The target was a bacterial RelE-domain-containing protein.

Target sequence: MTYKLVLSDEVRKQLKKMDKHVGLMLAKDMKKRLDGLTNPRQIGKALTGQFKGLWRYRVGSYRVICHIIDDELVVLALEVGHRKEIYK

Starting nanobody, numbered sequentially along the chain: QVQLQESGGGLVQAGGSLRLSCAASGGYARLIPMAWFRQAPGKAREFAAGISSNGLRTDYEDSVKGRFTISRDNAKNTMYLQMNSLKPEDTAVYYCAALSLRALFGGWREENVHYWGKGTQVTVSS

Modelled complex:
Amino acid sequence: MTYKLVLSDEVRKQLKKMDKHVGLMLAKDMKKRLDGLTNPRQIGKALTGQFKGLWRYRVGSYRVICHIIDDELVVLALEVGHRKEIYK
Amino acid sequence: QVQLQESGGGLVQAGGSLRLSCAASGGYARLIPMAWFRQAPGKAREFAAGISSNGLRTDYEDSVKGRFTISRDNAKNTMYLQMNSLKPEDTAVYYCAALSLRALFGGWREENVHYWGKGTQVTVSS
Repeated sequence: MTYKLVLSDEVRKQLKKMDKHVGLMLAKDMKKRLDGLTNPRQIGKALTGQFKGLWRYRVGSYRVICHIIDDELVVLALEVGHRKEIYK
Repeated sequence: QVQLQESGGGLVQAGGSLRLSCAASGGYARLIPMAWFRQAPGKAREFAAGISSNGLRTDYEDSVKGRFTISRDNAKNTMYLQMNSLKPEDTAVYYCAALSLRALFGGWREENVHYWGKGTQVTVSS
């Protein structure tokens, strides 16, 4: 069983606000890294505190905050940003 | 797309209570931070209360601390604002907002709002 990467409307808006080339490359890198995973929790970092229940992934110099929806086999990207802007 | 609809506003006497609701639909609204903003007559819209997606963090503007309680029921995709000990200065249009996760770092500011409700009027008479 594999998980599908799904981008929230918020992430799609964030990618569109970037330089066009950067946004397209980041979208491709996110798909390459996060789409089709068999165990999304193995490569991600579980967040704590106010973010408990969410997961952080590294995609190059960017960080992606996701929710894992096991019943739908979905990794839902909720936020993306440069590591200096979101999370270390 | 997320759509937000407020309810529960109305007229109440000072010292009274109201409970506002914000029903969210579309997208994955249960997974993002939500907040109440309010706009008093002739004033800018201001933050009143905010809640993280998992409900473990709540924040309040100083003028409402101890009187207002924000909560959410993610099974129903609904956020609530329990308003107690209401004062005439609480009179405002109250807006439901859904925010970027960045609000939990950079504050409950309008620049972090992705979606707004249409607002519900709360009027507190003396």

All structures and outcomes described here came from computational predictions of the interface, not from measurement.

The first variant combined F105L and H114F in CDR3, where F105 had rested against target F51 and I86, and H114 against target E10. With these replacements, predicted engagement was greatly enhanced, and the variant became the incumbent, the design to build on and beat. L105 added target Y87 to the old contacts, F114 stayed on E10, and the backbone of binder L101 gained a hydrogen bond to target E79. Leucine may have fitted the aromatic patch better, although neither replacement was tested alone.

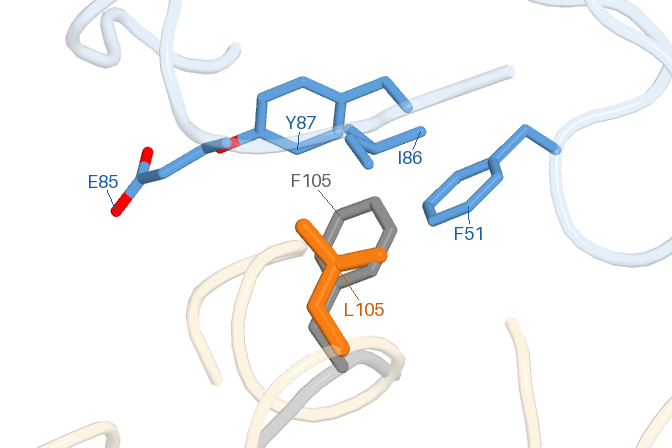
F105L, with the old side chain gray, the new one orange, and target F51, I86 and Y87 blue. Only one of the repeated predictions is pictured each time, with dashes for its possible hydrogen bonds; the text goes by what most predictions agree on, which may be fewer bonds.

L31N, R57S and L105N altered the leucine on target H67 and L78, the arginine hydrogen-bonded to target Q50, and the newly installed L105. Once they were made, the binder was expected to grip far more loosely than the incumbent. No reliable pose emerged, plausibly because asparagine covers nonpolar surfaces poorly.

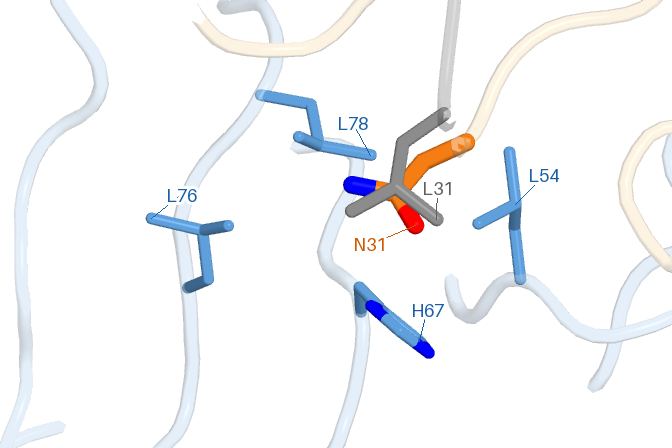
L31N beside target H67, L76 and L78.

S52T and L105I changed a serine grazing target Q50 and the leucine on target F51, I86 and Y87. The pair was flagged for a possible affinity loss. T52 remained marginal, I105 lost I86, and binder N54 lost its hydrogen bonds to the target backbone at G49 and Q50. Isoleucine, which branches nearer the backbone, may have fitted less well.

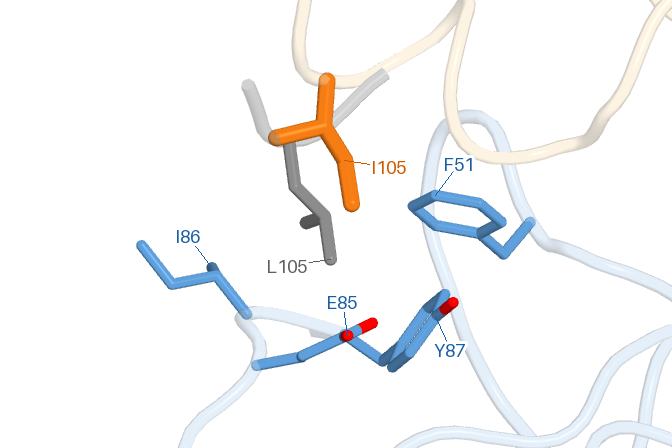
L105I beside target F51, I86 and Y87.

N54S and R102Y replaced the asparagine bonded to the backbone of target G49, Q50 and K52, and the arginine salt-bridged to target E79 and E85. As a result, much predicted affinity was lost. The variant could not be placed reliably; serine probably lacked the reach, and tyrosine the charge, to keep those bonds.

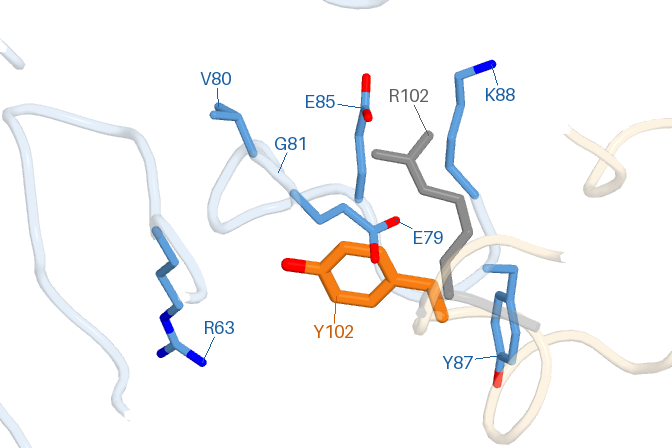
R102Y beside target E79, V80 and E85.

A29V and L31S lay in CDR1, where A29 had no consistent partner and L31 touched target H67 and L78. This binder was predicted to outbind the incumbent and took its place. V29 made no lasting contact, while S31 kept both neighbours and hydrogen-bonded to H67. Binder Y28 gained a hydrogen bond to target E72, and binder R30 formed salt bridges with target D71 and E72, suggesting that the loop had settled toward this acidic edge.

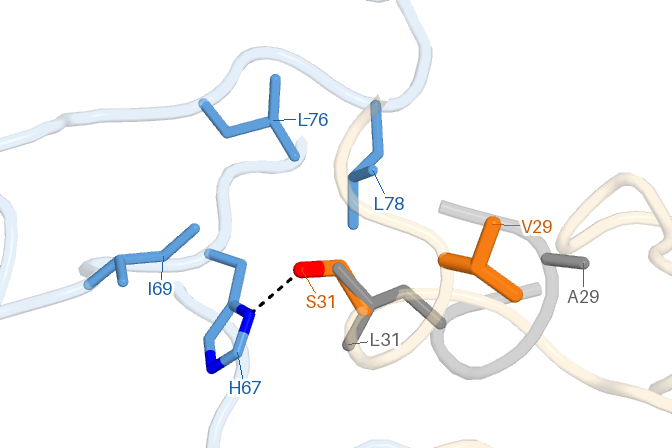
L31S and A29V with target H67, I69, L76 and L78.

Y28L, L104D and F114S changed the tyrosine on target I69, L76 and E72, the leucine on target F51, and the phenylalanine on target E10. Recognition was predicted to deteriorate sharply, and no dependable pose was found. Removing aromatic surface and placing a carboxylate against F51 were both plausible costs.

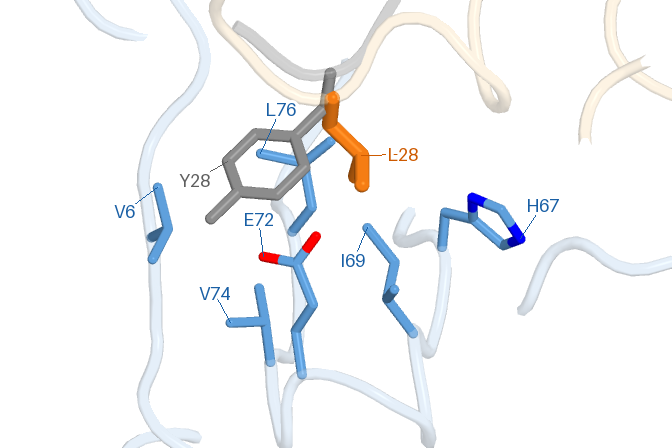
Y28L, laid onto the incumbent's pose, near target I69, E72 and L76.

L56Q, L105V and F114R affected residues lying, respectively, on target K52, on F51 and Y87, and on E10. When the binder took them on, modelled engagement was severely impaired. Q56 only brushed K52, V105 kept its partners, and R114 formed a salt bridge with E10. The new charge pair apparently could not make up for the reduced nonpolar surface.

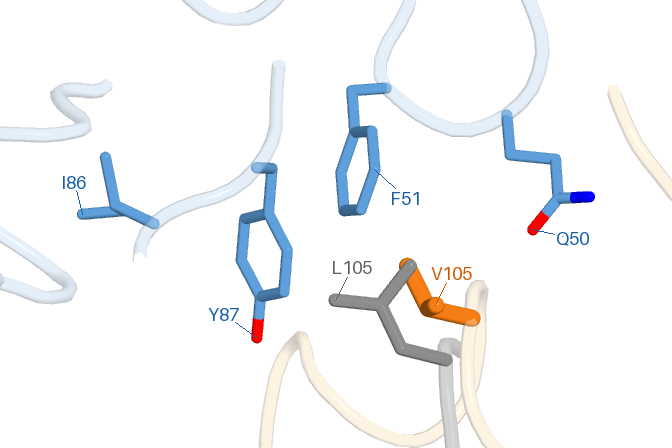
L105V beside target F51, I86 and Y87.

N54D and L104I altered the asparagine bonded to the backbone of target Q50 and K52, and the leucine on target F51. Once they were made, the computed grip was far looser than the incumbent's. I104 touched Q50 and F51, but D54 disengaged, and binder L56 and R57 also lost contacts. Aspartate lacks asparagine's side-chain hydrogen-bond donor, which may have unseated CDR2.

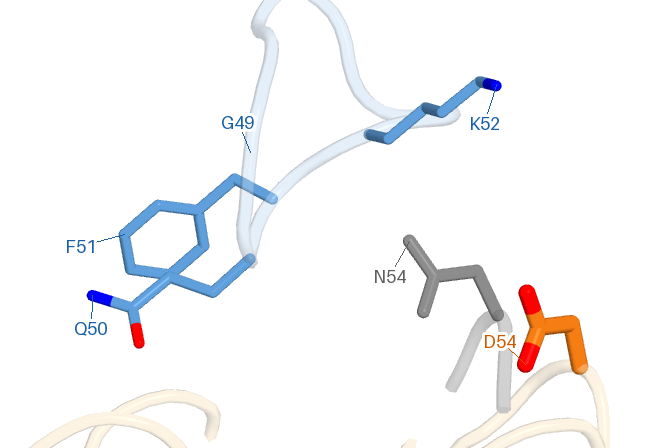
N54D beside target G49, Q50 and K52.

S31L and R57G replaced side chains hydrogen-bonded to target H67 and Q50, respectively. They were flagged as possibly neutral for affinity, and the incumbent stood. L31 lay on target H67 and L78, CDR1 lost its links to target D71 and E72, and G57 scarcely reached Q50. Binder S52 and N54 now leaned on Q50, perhaps compensating for the arginine.

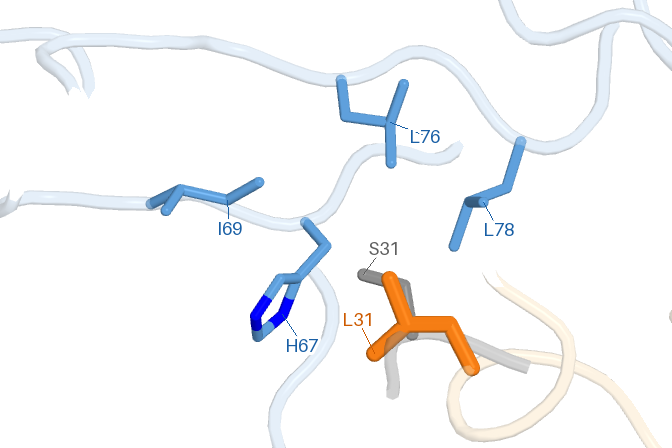
S31L beside target H67 and L78.

R30K, L101H and L105V changed the arginine paired with target D71 and E72, the leucine among target L54, I65, L78 and Y87, and the leucine on target F51 and Y87. As a result, predicted affinity fell steeply, with no trustworthy pose. A polar histidine likely suited the hydrophobic surroundings of position 101 poorly, though its effect was not isolated.

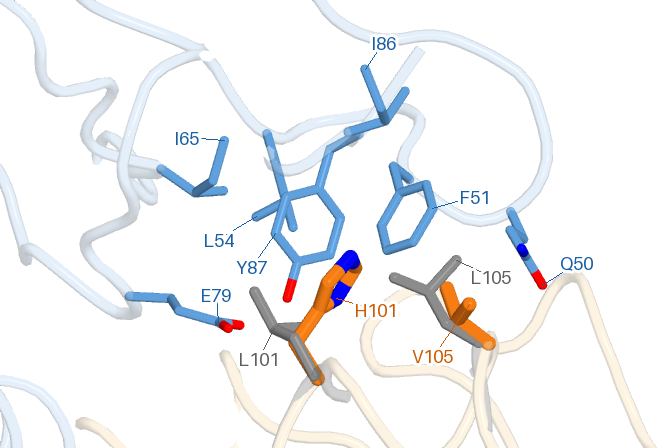
L101H and L105V, laid onto the incumbent's pose, near target F51, L54, I65 and Y87.

Y28I and R30P removed the ring on target I69, L76 and E72 and the charge facing target D71 and E72. This binder was predicted to underperform the incumbent by a wide margin. I28 touched target V74 instead, P30 skimmed target L76 and L78, and binder S31 lost its bond to target H67. Proline may have reshaped the loop besides abolishing the salt bridges.

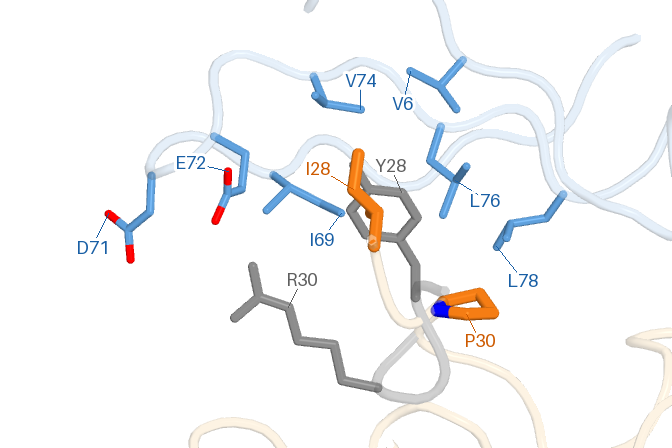
Y28I and R30P with target D71, E72, V74 and L76.

S100N and L104A changed a serine just reaching target E79 and the leucine on target F51. Recognition was expected to deteriorate greatly. N100 met target E10, but A104 barely reached F51, and binder R57 lost its bond to target Q50. Alanine was probably too small to cover the F51 ring.

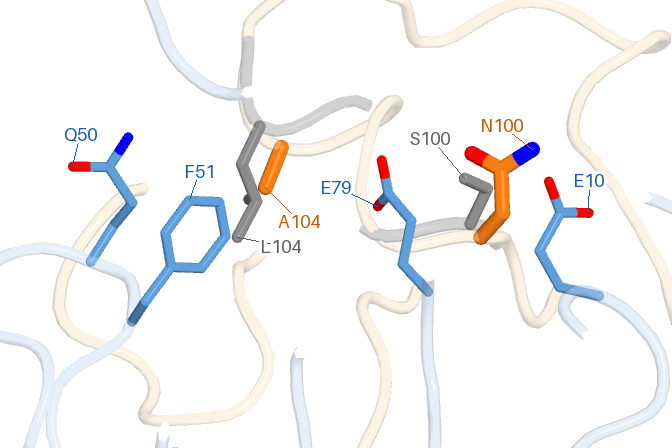
L104A and S100N with target E10, Q50, F51 and E79.

Y28R and R102K replaced the tyrosine on target I69, L76 and E72 and the arginine bridging target E10, E79 and E85. With both, predicted engagement was heavily impaired, and the pose was uncertain. Since lysine preserved the charge at 102, putting arginine on the tyrosine's hydrophobic patch seemed the likelier cause.

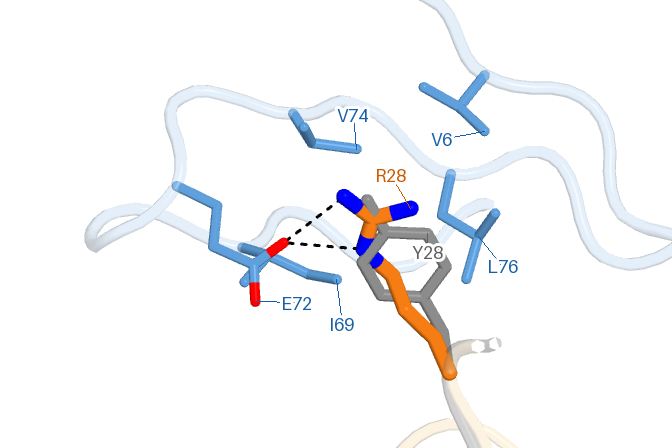
Y28R beside target I69, E72 and L76.

R57Y, S100K and L101I altered the arginine on target Q50, the serine near target E79, and the leucine among target L54, I65, L78 and Y87. Once they were made, the binder was expected to grip more loosely than the incumbent. The pose shifted: Y57 lay along target G49, Q50 and K52, K100 found no stable partner, and I101 traded L54 and Y87 for target F51 and E79. Binder L105 left F51, a possible cost of the shift.

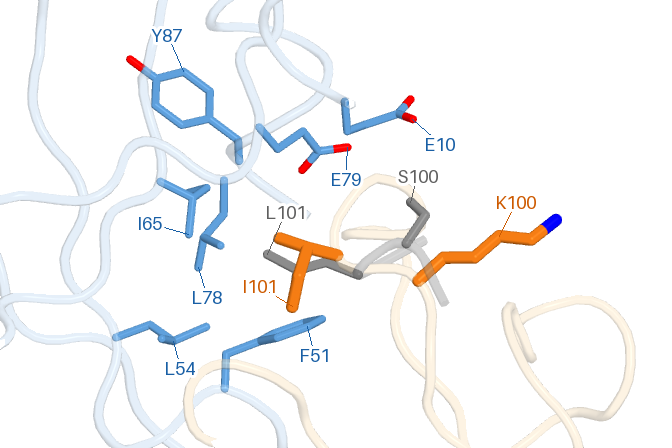
L101I and S100K with target F51, L54, I65, L78 and E79.

Y28S and R30K changed the CDR1 residues covering target I69, L76, D71 and E72. The variant was flagged for a possible large affinity loss. No convincing pose was obtained, but serine presumably could not span the surface that tyrosine had covered.

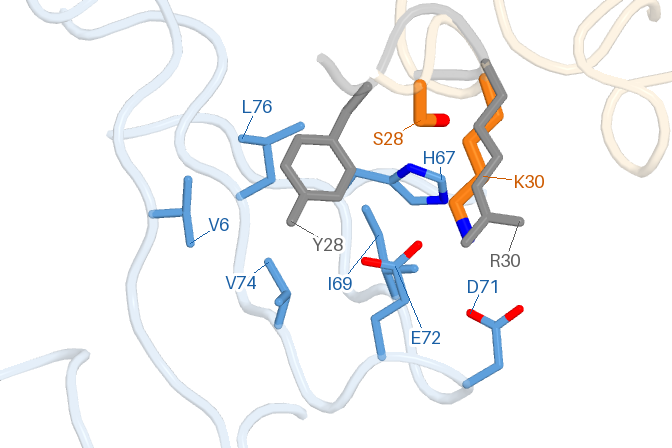
Y28S and R30K, laid onto the incumbent's pose, near target I69, D71, E72 and L76.

L101I and R102G changed the leucine among target L54, I65, L78 and Y87 and the arginine paired with target E10, E79 and E85. As a result, predicted affinity was lost. I101 again missed L54, and G102 only grazed E79 and Y87. The vanished salt bridges and altered branching could each have contributed.

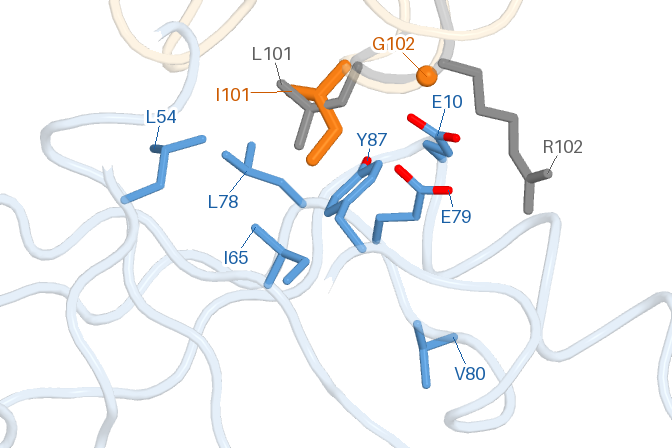
L101I and R102G with target L54, I65, E79 and Y87.

S31L, G55S and R102K replaced the serine bonded to target H67, a CDR2 glycine without a regular partner, and the arginine bridging target E10, E79 and E85. This binder was predicted to outbind the incumbent and succeeded it. L31 rested on target H67 and L78, S55 made no lasting contact, and CDR1 released target D71 and E72. K102 kept the bridges to E79 and E85 and bonded to the backbone of target V80, while binder L101 gained packing on target F51 and a backbone bond to E79. Lysine may have let CDR3 sit more snugly, although the credit could not be divided.

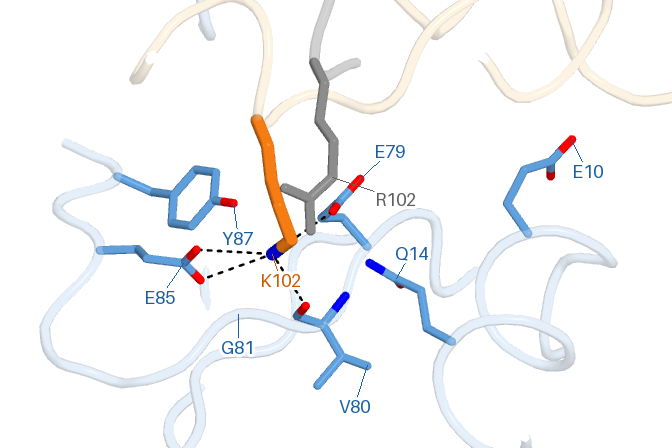
R102K beside target E10, E79, V80 and E85.

Y28V, R57T and F114Y affected residues on target L76, Q50 and E10, respectively. Recognition was predicted to deteriorate markedly. V28 and Y114 kept those partners, but T57 hardly reached Q50, binder N54 and L56 released target K52, and binder K102 lost its bridge to target E79. The cost seemed spread across several loops.

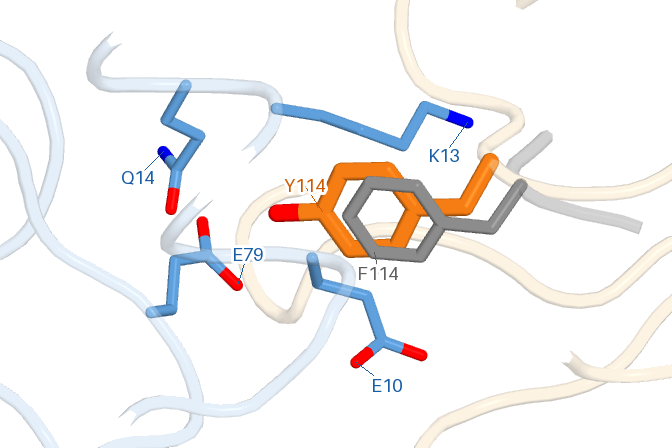
F114Y beside target E10, K13 and Q14.

L31F and Y115T changed the leucine on target H67 and L78 and a CDR3 tyrosine hydrogen-bonded to target E10. With these replacements, modelled engagement was strongly impaired. F31 additionally reached target I69 and L76, but T115 merely brushed target K13, and binder N54 lost its bonds to the target backbone. The bulkier ring may have favored CDR1 contact at the expense of CDR2, compounding the loss at E10.

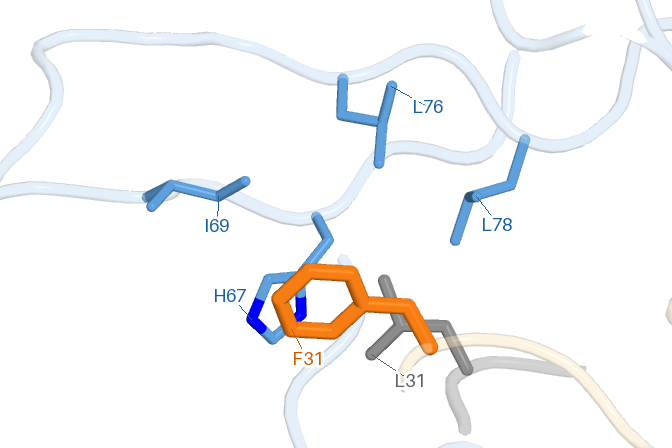
L31F beside target H67, I69, L76 and L78.

The best design overall was the variant made with S31L, G55S and R102K. It differed from the start by A29V, G55S, R102K, F105L and H114F, position 31 having returned to leucine. Its interface was confidently modelled, and its predicted binding was far better than the starting nanobody's.

Final sequence: QVQLQESGGGLVQAGGSLRLSCAASGGYVRLIPMAWFRQAPGKAREFAAGISSNSLRTDYEDSVKGRFTISRDNAKNTMYLQMNSLKPEDTAVYYCAALSLKALLGGWREENVFYWGKGTQVTVSS

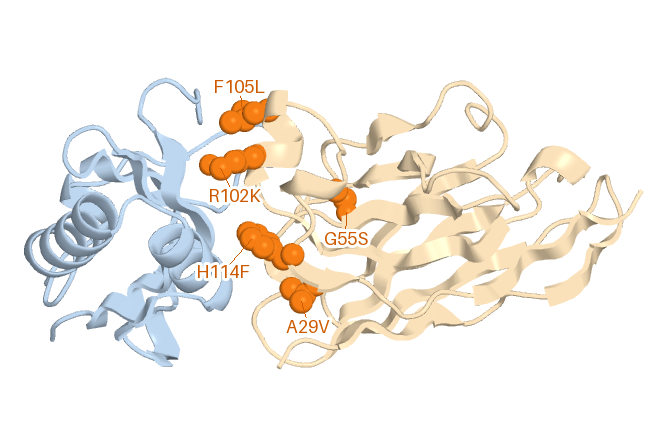
The final complex, with the target pale blue, the binder pale orange, and side chains that differ from the start as orange spheres.

The predictions favored a binder whose CDR3 laid leucines at 101, 104 and 105 over target F51, L54, I65 and Y87, with a positive charge at 102, lysine in the best design, for target E79 and E85. They also favored aromatic F114 and Y115 against target E10, and a neutral amide at binder position 54 to bond with the backbone of target G49, Q50 and K52, supported by binder L56. In CDR1, they favored tyrosine at 28 over target L76, and leucine or serine at 31 against target H67 and L78. The salt bridges of binder R30 appeared dispensable, as did the R57 side chain in one variant.

Because replacements always came in groups, the features to avoid were inferred rather than isolated. Variants fared worse in the predictions when they put polar, small or β-branched residues in place of the CDR3 leucines, removed the charge at 102, or replaced binder Y28 or N54.